The starting design is an 88-residue minibinder that rests its third and fourth helices, and the loop between them, against a DUF5678 domain-containing protein from Adhaeribacter. Every structure and effect described here comes from computational prediction, with nothing measured.

Target sequence: MYDIEKDFVFFLENENNLKREYKDQYILIREQKVIEGFDSFFAAYKKGLELFAQDKLCIQHCDPRKKLSWINR

Starting binder sequence: PSLAEELLEDDPEAKRLFEKLVEAVAKGELTEEEKEEVIEELMNKLVKEAIKKGHDFNGQPNGGVELFEKLYKEMLKLLEEEVEKAKQ

Computed backbone of the complex, before any changes:
Amino acid sequence: MYDIEKDFVFFLENENNLKREYKDQYILIREQKVIEGFDSFFAAYKKGLELFAQDKLCIQHCDPRKKLSWINR
Amino acid sequence: PSLAEELLEDDPEAKRLFEKLVEAVAKGELTEEEKEEVIEELMNKLVKEAIKKGHDFNGQPNGGVELFEKLYKEMLKLLEEEVEKAKQ
Repeated sequence: MYDIEKDFVFFLENENNLKREYKDQYILIREQKVIEGFDSFFAAYKKGLELFAQDKLCIQHCDPRKKLSWINR
Repeated sequence: PSLAEELLEDDPEAKRLFEKLVEAVAKGELTEEEKEEVIEELMNKLVKEAIKKGHDFNGQPNGGVELFEKLYKEMLKLLEEEVEKAKQ
């Protein structure tokens, strides 16, 4: 059974690194690994359906403008 | 108004693209492949506008996909309605 929560935790634990590596991209995550980064949500979504049809998809936007923690107060 | 309608109203370029899509589909001027390409371009614009307006596409494990699918369904419904109007 796919555990999408683990992939979300993976994103959160690696958020700074992923946002730097995949700046402004949408990343498709599976089994705590980045499958691929895309320039649009739709592209990530299509690939996710191709690879993991009829299952939940973990797609995260690596938005550089999203505030991270107390440092940005 | 639906989220799709709100986003189109706030993005003049997306609204123009949507209107061109309606006209082209109503006239039978697009292949299915061409239609899908324009829909994809339109959805990409709407997602960007939604993010700009504060909608969250990555704050939940599956939340971005759910929001995207909601928006996609709303946009397709609106397209069908407008195409039908344009044929009359």

The binder's helices cover an aromatic patch formed by the target's Phe41, Phe42 and Tyr45. Its loop reaches the target's Ile4, Phe8 and strand residue His61, while the binder's Glu40 and Asp56 form salt bridges with the target's Lys46 and Lys66, respectively. This design is the first baseline, and each candidate is compared with the best design so far.

## Position 44

What does Asn44→Ile do in the binder's third helix? Predicted affinity falls sharply. Asparagine hydrogen-bonds to the target's Ser40, whereas isoleucine has no polar group to offer and only grazes the target's Phe42. The binder's Tyr72 also loses its contact with that ring. The baseline stays.

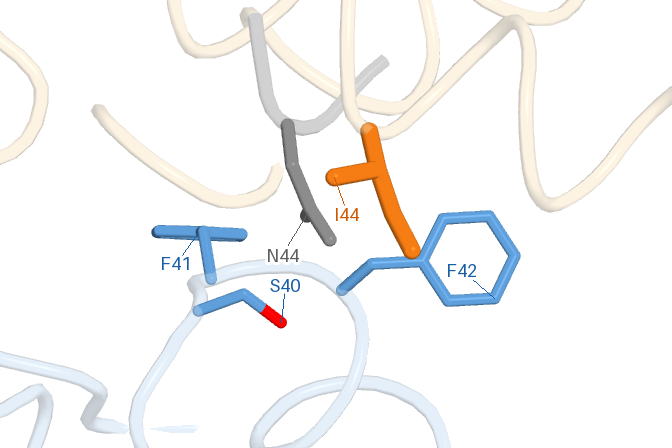
Asn44→Ile near the target's Ser40, Phe41 and Phe42, with the old side chain gray, the new one orange and target residues blue. Only one of the repeated predictions is pictured each time, with dashes for its possible hydrogen bonds; the discussion ignores those that don't recur across predictions.

## Position 60

How does Gln60→Ser fare in the binder's loop? It ranks better and becomes the baseline. Both side chains merely brush the target's Phe8 and the target's own Gln60, so the contacts do not explain the gain. A smaller residue may simply suit this stretch of loop.

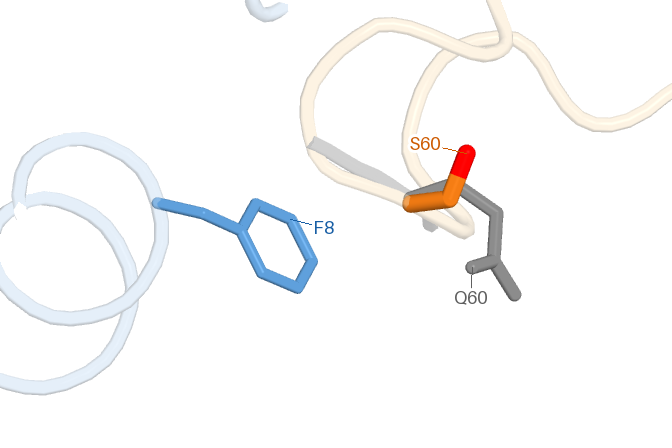
Gln60→Ser beside the target's Phe8.

## Position 68

What follows from Phe68→Tyr in the fourth helix? The modelled interface deteriorates badly. Phenylalanine nestles against the target's Phe41, Phe42 and Tyr45, but tyrosine misses Tyr45, and the binder's Met43 and Tyr72 come away from Phe42. The added hydroxyl probably fits poorly in this close, nonpolar cluster.

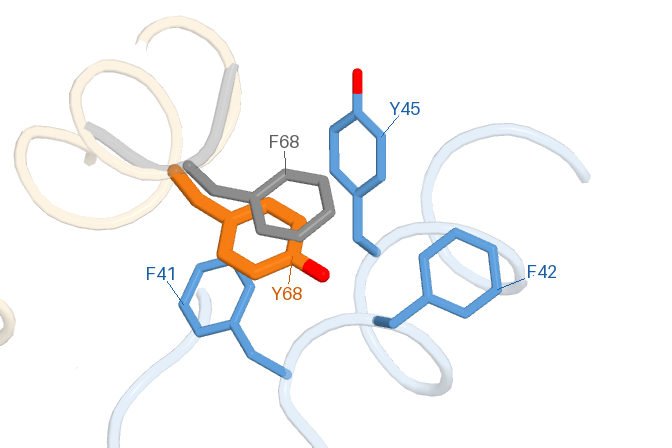
Phe68→Tyr among the target's Phe41, Phe42 and Tyr45.

## Position 58

What happens with Asn58→Leu in the loop? It is predicted to diminish binding greatly. Asparagine lies against the target's His61 and hydrogen-bonds to its backbone and to the target's Gln60. Leucine cannot make these bonds and only skims the target's Lys66 and Leu68. The binder's Val47 gains contact with the target's Phe41 while Val65 loses it, suggesting a shifted fit.

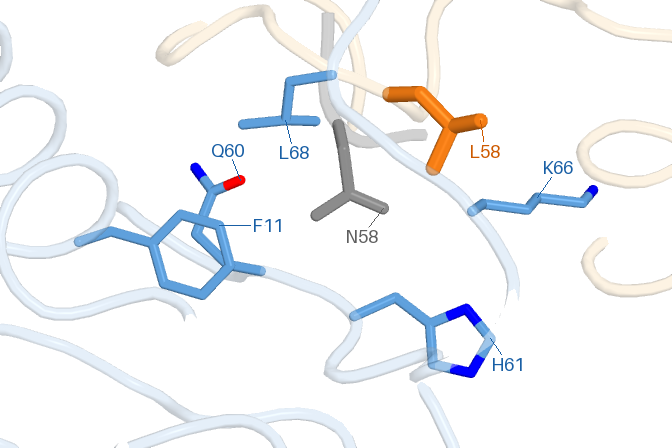
Asn58→Leu with the target's Phe11, Gln60, His61, Lys66 and Leu68.

## Position 40

How does Glu40→Met compare in the third helix? It underperforms in silico. Methionine keeps the contact with the target's Phe42 but, being uncharged, gives up the salt bridge to the target's Lys46. The binder's Glu36 pairs with that lysine instead, apparently without making up the difference.

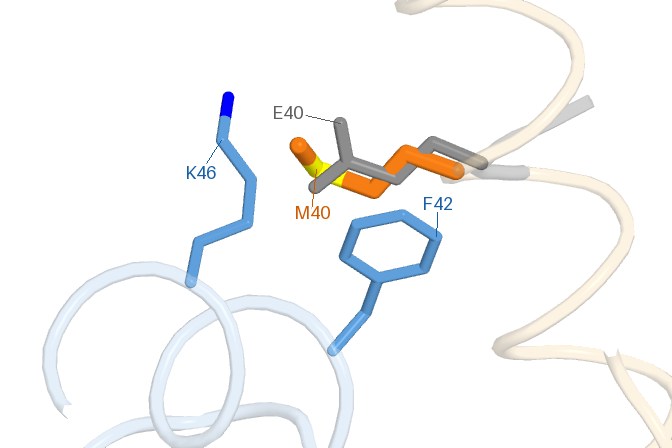
Glu40→Met beside the target's Phe42 and Lys46.

## Position 56

What comes of Asp56→Ser in the loop? Predicted affinity rises substantially, and this candidate becomes the baseline. The aspartate's initial salt bridge is already absent from the preceding baseline, and serine has no persistent target contact either.

The gains appear nearby. The binder's Phe57 forms a backbone-to-backbone hydrogen bond with the target's His61, Asn58 settles against the target's Phe11, and the backbone of Ser60 bonds to the target's Gln60. Serine probably acts indirectly, letting the loop lie more closely along the target's strand.

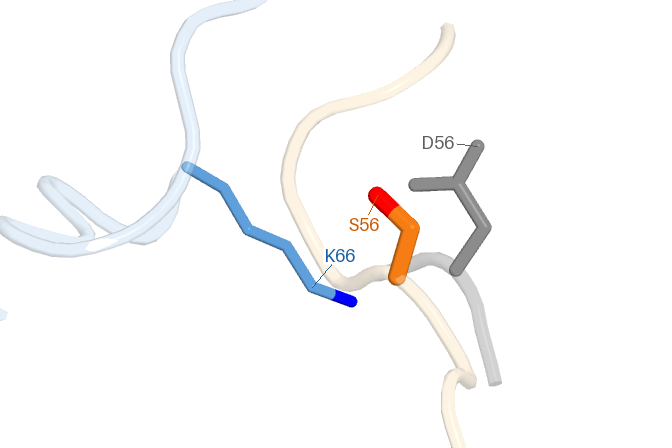
Asp56→Ser near the target's Lys66.

## Position 74

What is the effect of Glu74→Gln in the fourth helix? The candidate ranks about the same and is not kept. Neither residue has a lasting contact with the target, so removing this charge seems to matter little.

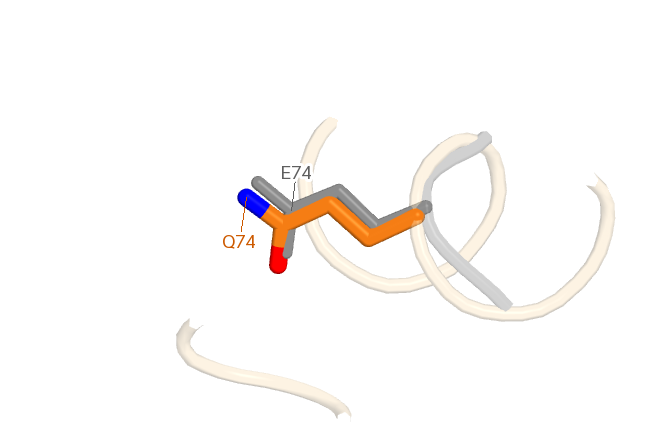
Glu74→Gln, with no target residue close enough to draw.

## Position 60 again

Where does Ser60→Ile leave the design? It ranks far worse. Isoleucine reaches the target's Glu5 and Phe8, but the backbone bonds from binder positions 60 and 61 to the target's Gln60 disappear. So do the links from the binder's Phe57 to the target's His61 and from Asn58 to the target's Phe11. The branched side chain seems to gain its packing by displacing the loop.

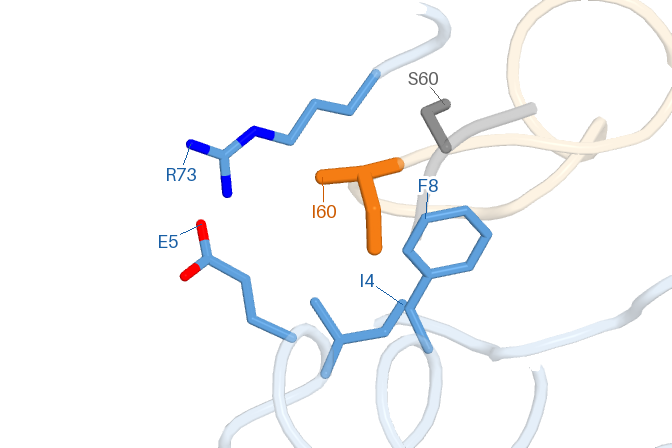
Ser60→Ile near the target's Ile4, Glu5, Phe8 and Arg73.

## Position 49

Does Glu49→Ala alter the prediction? Predicted affinity is essentially unchanged, and the baseline stays. This third-helix position makes no consistent target contact with either side chain, which probably explains the tolerance.

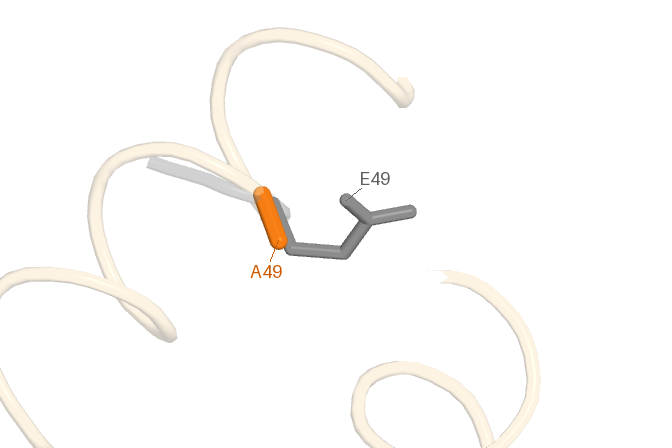
Glu49→Ala, with no target residue within drawing range.

## Position 51

What does Ile51→Met bring to the third helix? The modelled interface deteriorates markedly. Both residues touch the target's His61, but with methionine the binder's Phe57 loses its backbone bond to that histidine and Asn58 leaves the target's Phe11. The binder's Pro61 and Asn62 pick up the target's Glu5 and Lys56, respectively. Isoleucine's compact shape may support the loop better than a long, flexible chain.

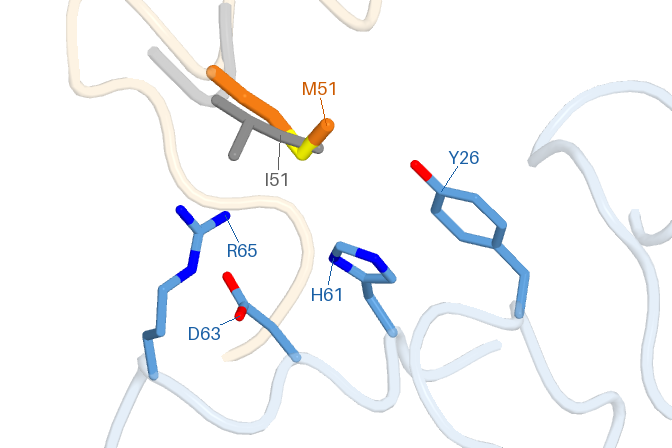
Ile51→Met with the target's Tyr26, His61, Asp63 and Arg65.

## Position 62

How does the loop respond to Asn62→Trp? The candidate underperforms in silico by a wide margin. Asparagine lightly touches the target's Ile4, Lys56 and Leu57, while tryptophan presses on Ile4. Once more, the binder's Phe57 and Asn58 lose their respective links to the target's His61 and Phe11, suggesting that the large ring moves the loop out of place.

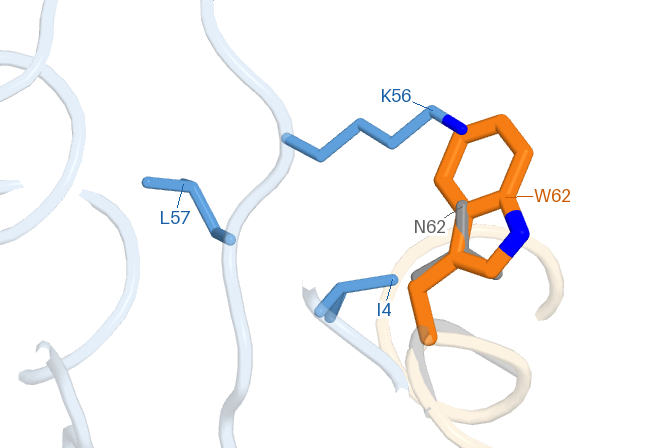
Asn62→Trp near the target's Ile4, Lys56 and Leu57.

## Another residue at position 60

What about Ser60→Met? It is predicted to diminish binding. The backbone bond to the target's Gln60 survives, and the binder's Asn62 and Gly64 gain backbone bonds to the target's Ile59. However, the binder's Asn58 no longer rests on the target's His61, nor Val65 on the target's Tyr45. With glutamine, isoleucine and methionine all ranking below serine, small size appears to be favored.

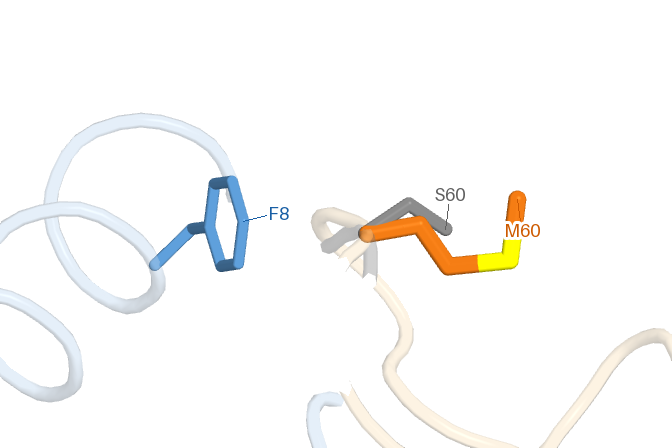
Ser60→Met beside the target's Phe8.

## Position 64

What results from Gly64→Val in the fourth helix? Predicted affinity falls steeply. Glycine scarcely meets the target's Phe41, whereas valine contacts both that ring and the target's Tyr26. The binder's Phe57 loses Phe41 and its bond to the target's His61, and Asn58 loses the target's Phe11. Glycine probably leaves room that Phe57 needs.

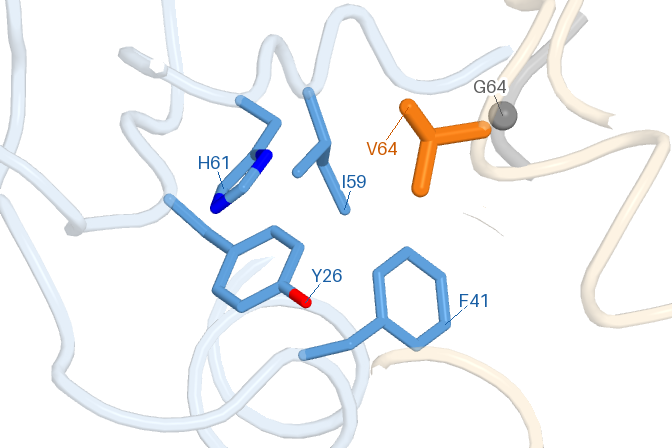
Gly64→Val among the target's Tyr26, Phe41, Ile59 and His61.

## Position 61

How does Pro61→Glu play out in the loop? The candidate ranks worse. Proline sits against the target's Ile4 and Phe8, with its backbone bonded to the target's Gln60, while glutamate holds no stable contact. The binder's Asn58 and Gly59 now bond to that glutamine, but Phe57 loses its bond to the target's His61. A rigid, nonpolar ring likely suits this spot better than a flexible acid.

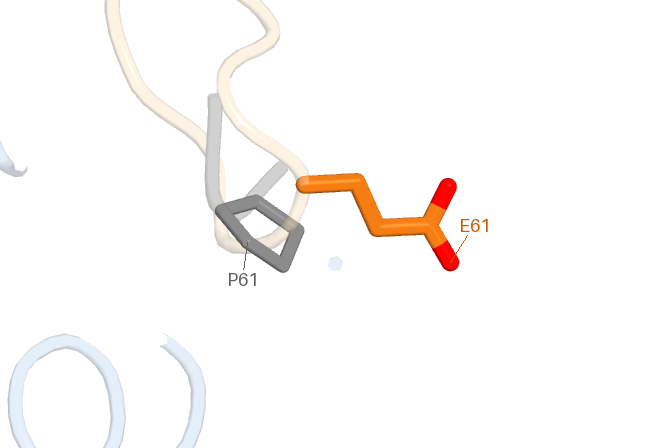
Pro61→Glu, with the old binder laid onto the new pose and no target residue near enough to draw.

## Position 58 again

How does Asn58→Glu compare? Predicted affinity holds about level, so asparagine stays. Glutamate gives up the contact with the target's Phe11 and the bond to the target's His61 backbone, yet still lies against the target's His61 and Leu68. It adds contact with the target's Lys66 and a salt bridge to Lys19, but approaches the like-charged Asp63. These changes may cancel out. Given the leucine result, the site seems to prefer a polar residue.

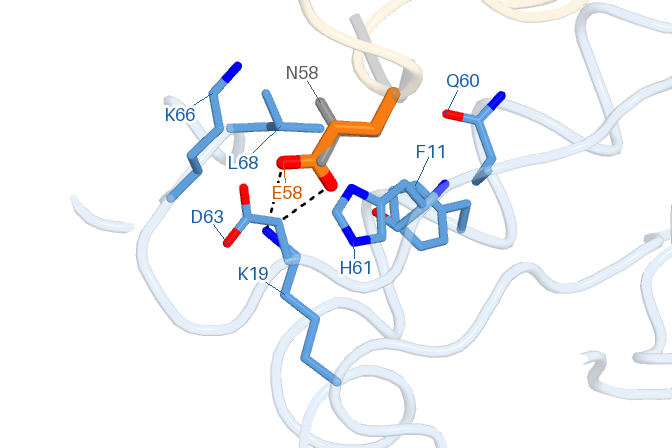
Asn58→Glu with the target's Phe11, Lys19, His61, Asp63, Lys66 and Leu68.

## Position 57

What does Phe57→His do in the loop? It is predicted to diminish binding severely. Phenylalanine leans on the target's Phe41 while its backbone bonds to the target's His61. Histidine maintains neither, and the binder's neighboring Asn58 comes off the target's Phe11 and His61. The smaller, more polar ring probably fails to anchor the loop.

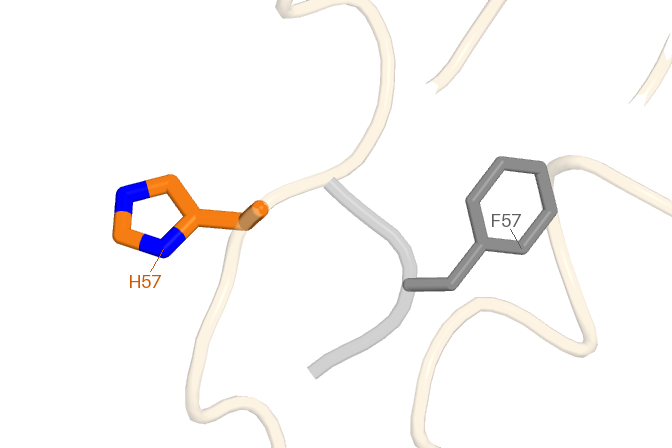
Phe57→His, with the old binder overlaid on the new pose and no target residue close enough to show.

## Position 40 again

How does Glu40→Tyr fare? It ranks far worse. Tyrosine touches the target's Phe42 and Lys46 and hydrogen-bonds to the target's Ser40, but forms no salt bridge. Since methionine also underperforms, the negative charge appears important, although the contacts do not explain tyrosine's larger drop.

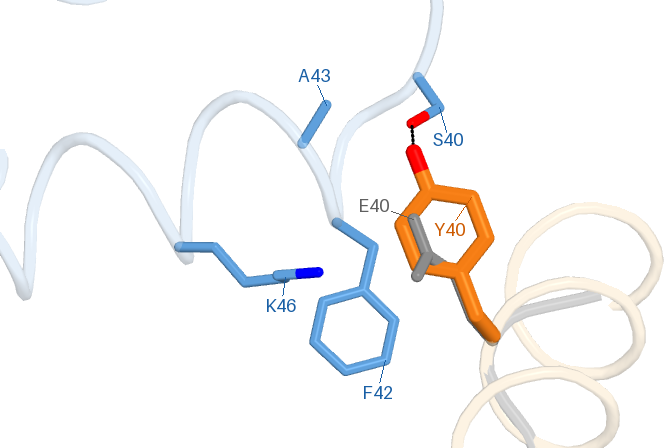
Glu40→Tyr near the target's Ser40, Phe42, Ala43 and Lys46.

## Position 72

What follows from Tyr72→Arg in the fourth helix? The modelled interface deteriorates. Tyrosine rests against the target's Phe42, which arginine hardly reaches. A flexible, charged chain is probably a poorer cover for this exposed ring.

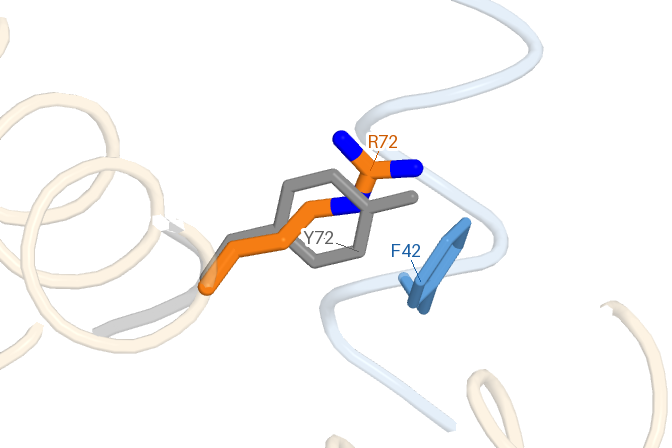
Tyr72→Arg beside the target's Phe42.

## The resulting design

The best design overall carries Gln60→Ser and Asp56→Ser. It ranks far better than the start, and its interface is predicted with confidence.

Final binder sequence: PSLAEELLEDDPEAKRLFEKLVEAVAKGELTEEEKEEVIEELMNKLVKEAIKKGHSFNGSPNGGVELFEKLYKEMLKLLEEEVEKAKQ

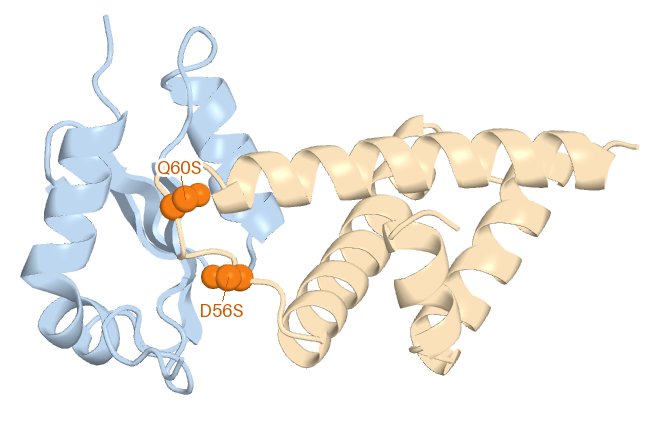
The final complex, with the target pale blue, the binder pale orange and the side chains that differ from the start as orange spheres.

## What this target wants

The predictions favor close, nonpolar cover for the target's Phe41, Phe42 and Tyr45. The binder supplies it through Phe57, Phe68 and Tyr72, along with Met43, Val47 and Val65, which are not varied here. At the rim, the binder's Glu69 hydrogen-bonds to the target's Tyr45, and an acid at binder position 40 suits the target's Lys46. Asparagine is preferred to isoleucine at binder position 44.

They also favor a loop that hydrogen-bonds along the target's Gln60 and His61. On the binder, that means serine at 56 and 60, a polar asparagine or glutamate at 58, and proline at 61 against the target's Ile4 and Phe8, with Ile51 and Gly64 flanking the loop. Binder positions 49 and 74 tolerate the substitutions tried.

The models argue against added bulk at binder positions 60, 62 and 64, more polar replacements for Phe57, Phe68 or Tyr72, and removal of the charge at 40. A new local contact counts for little in these predictions when it comes with the loss of the loop's hold on the target's strand.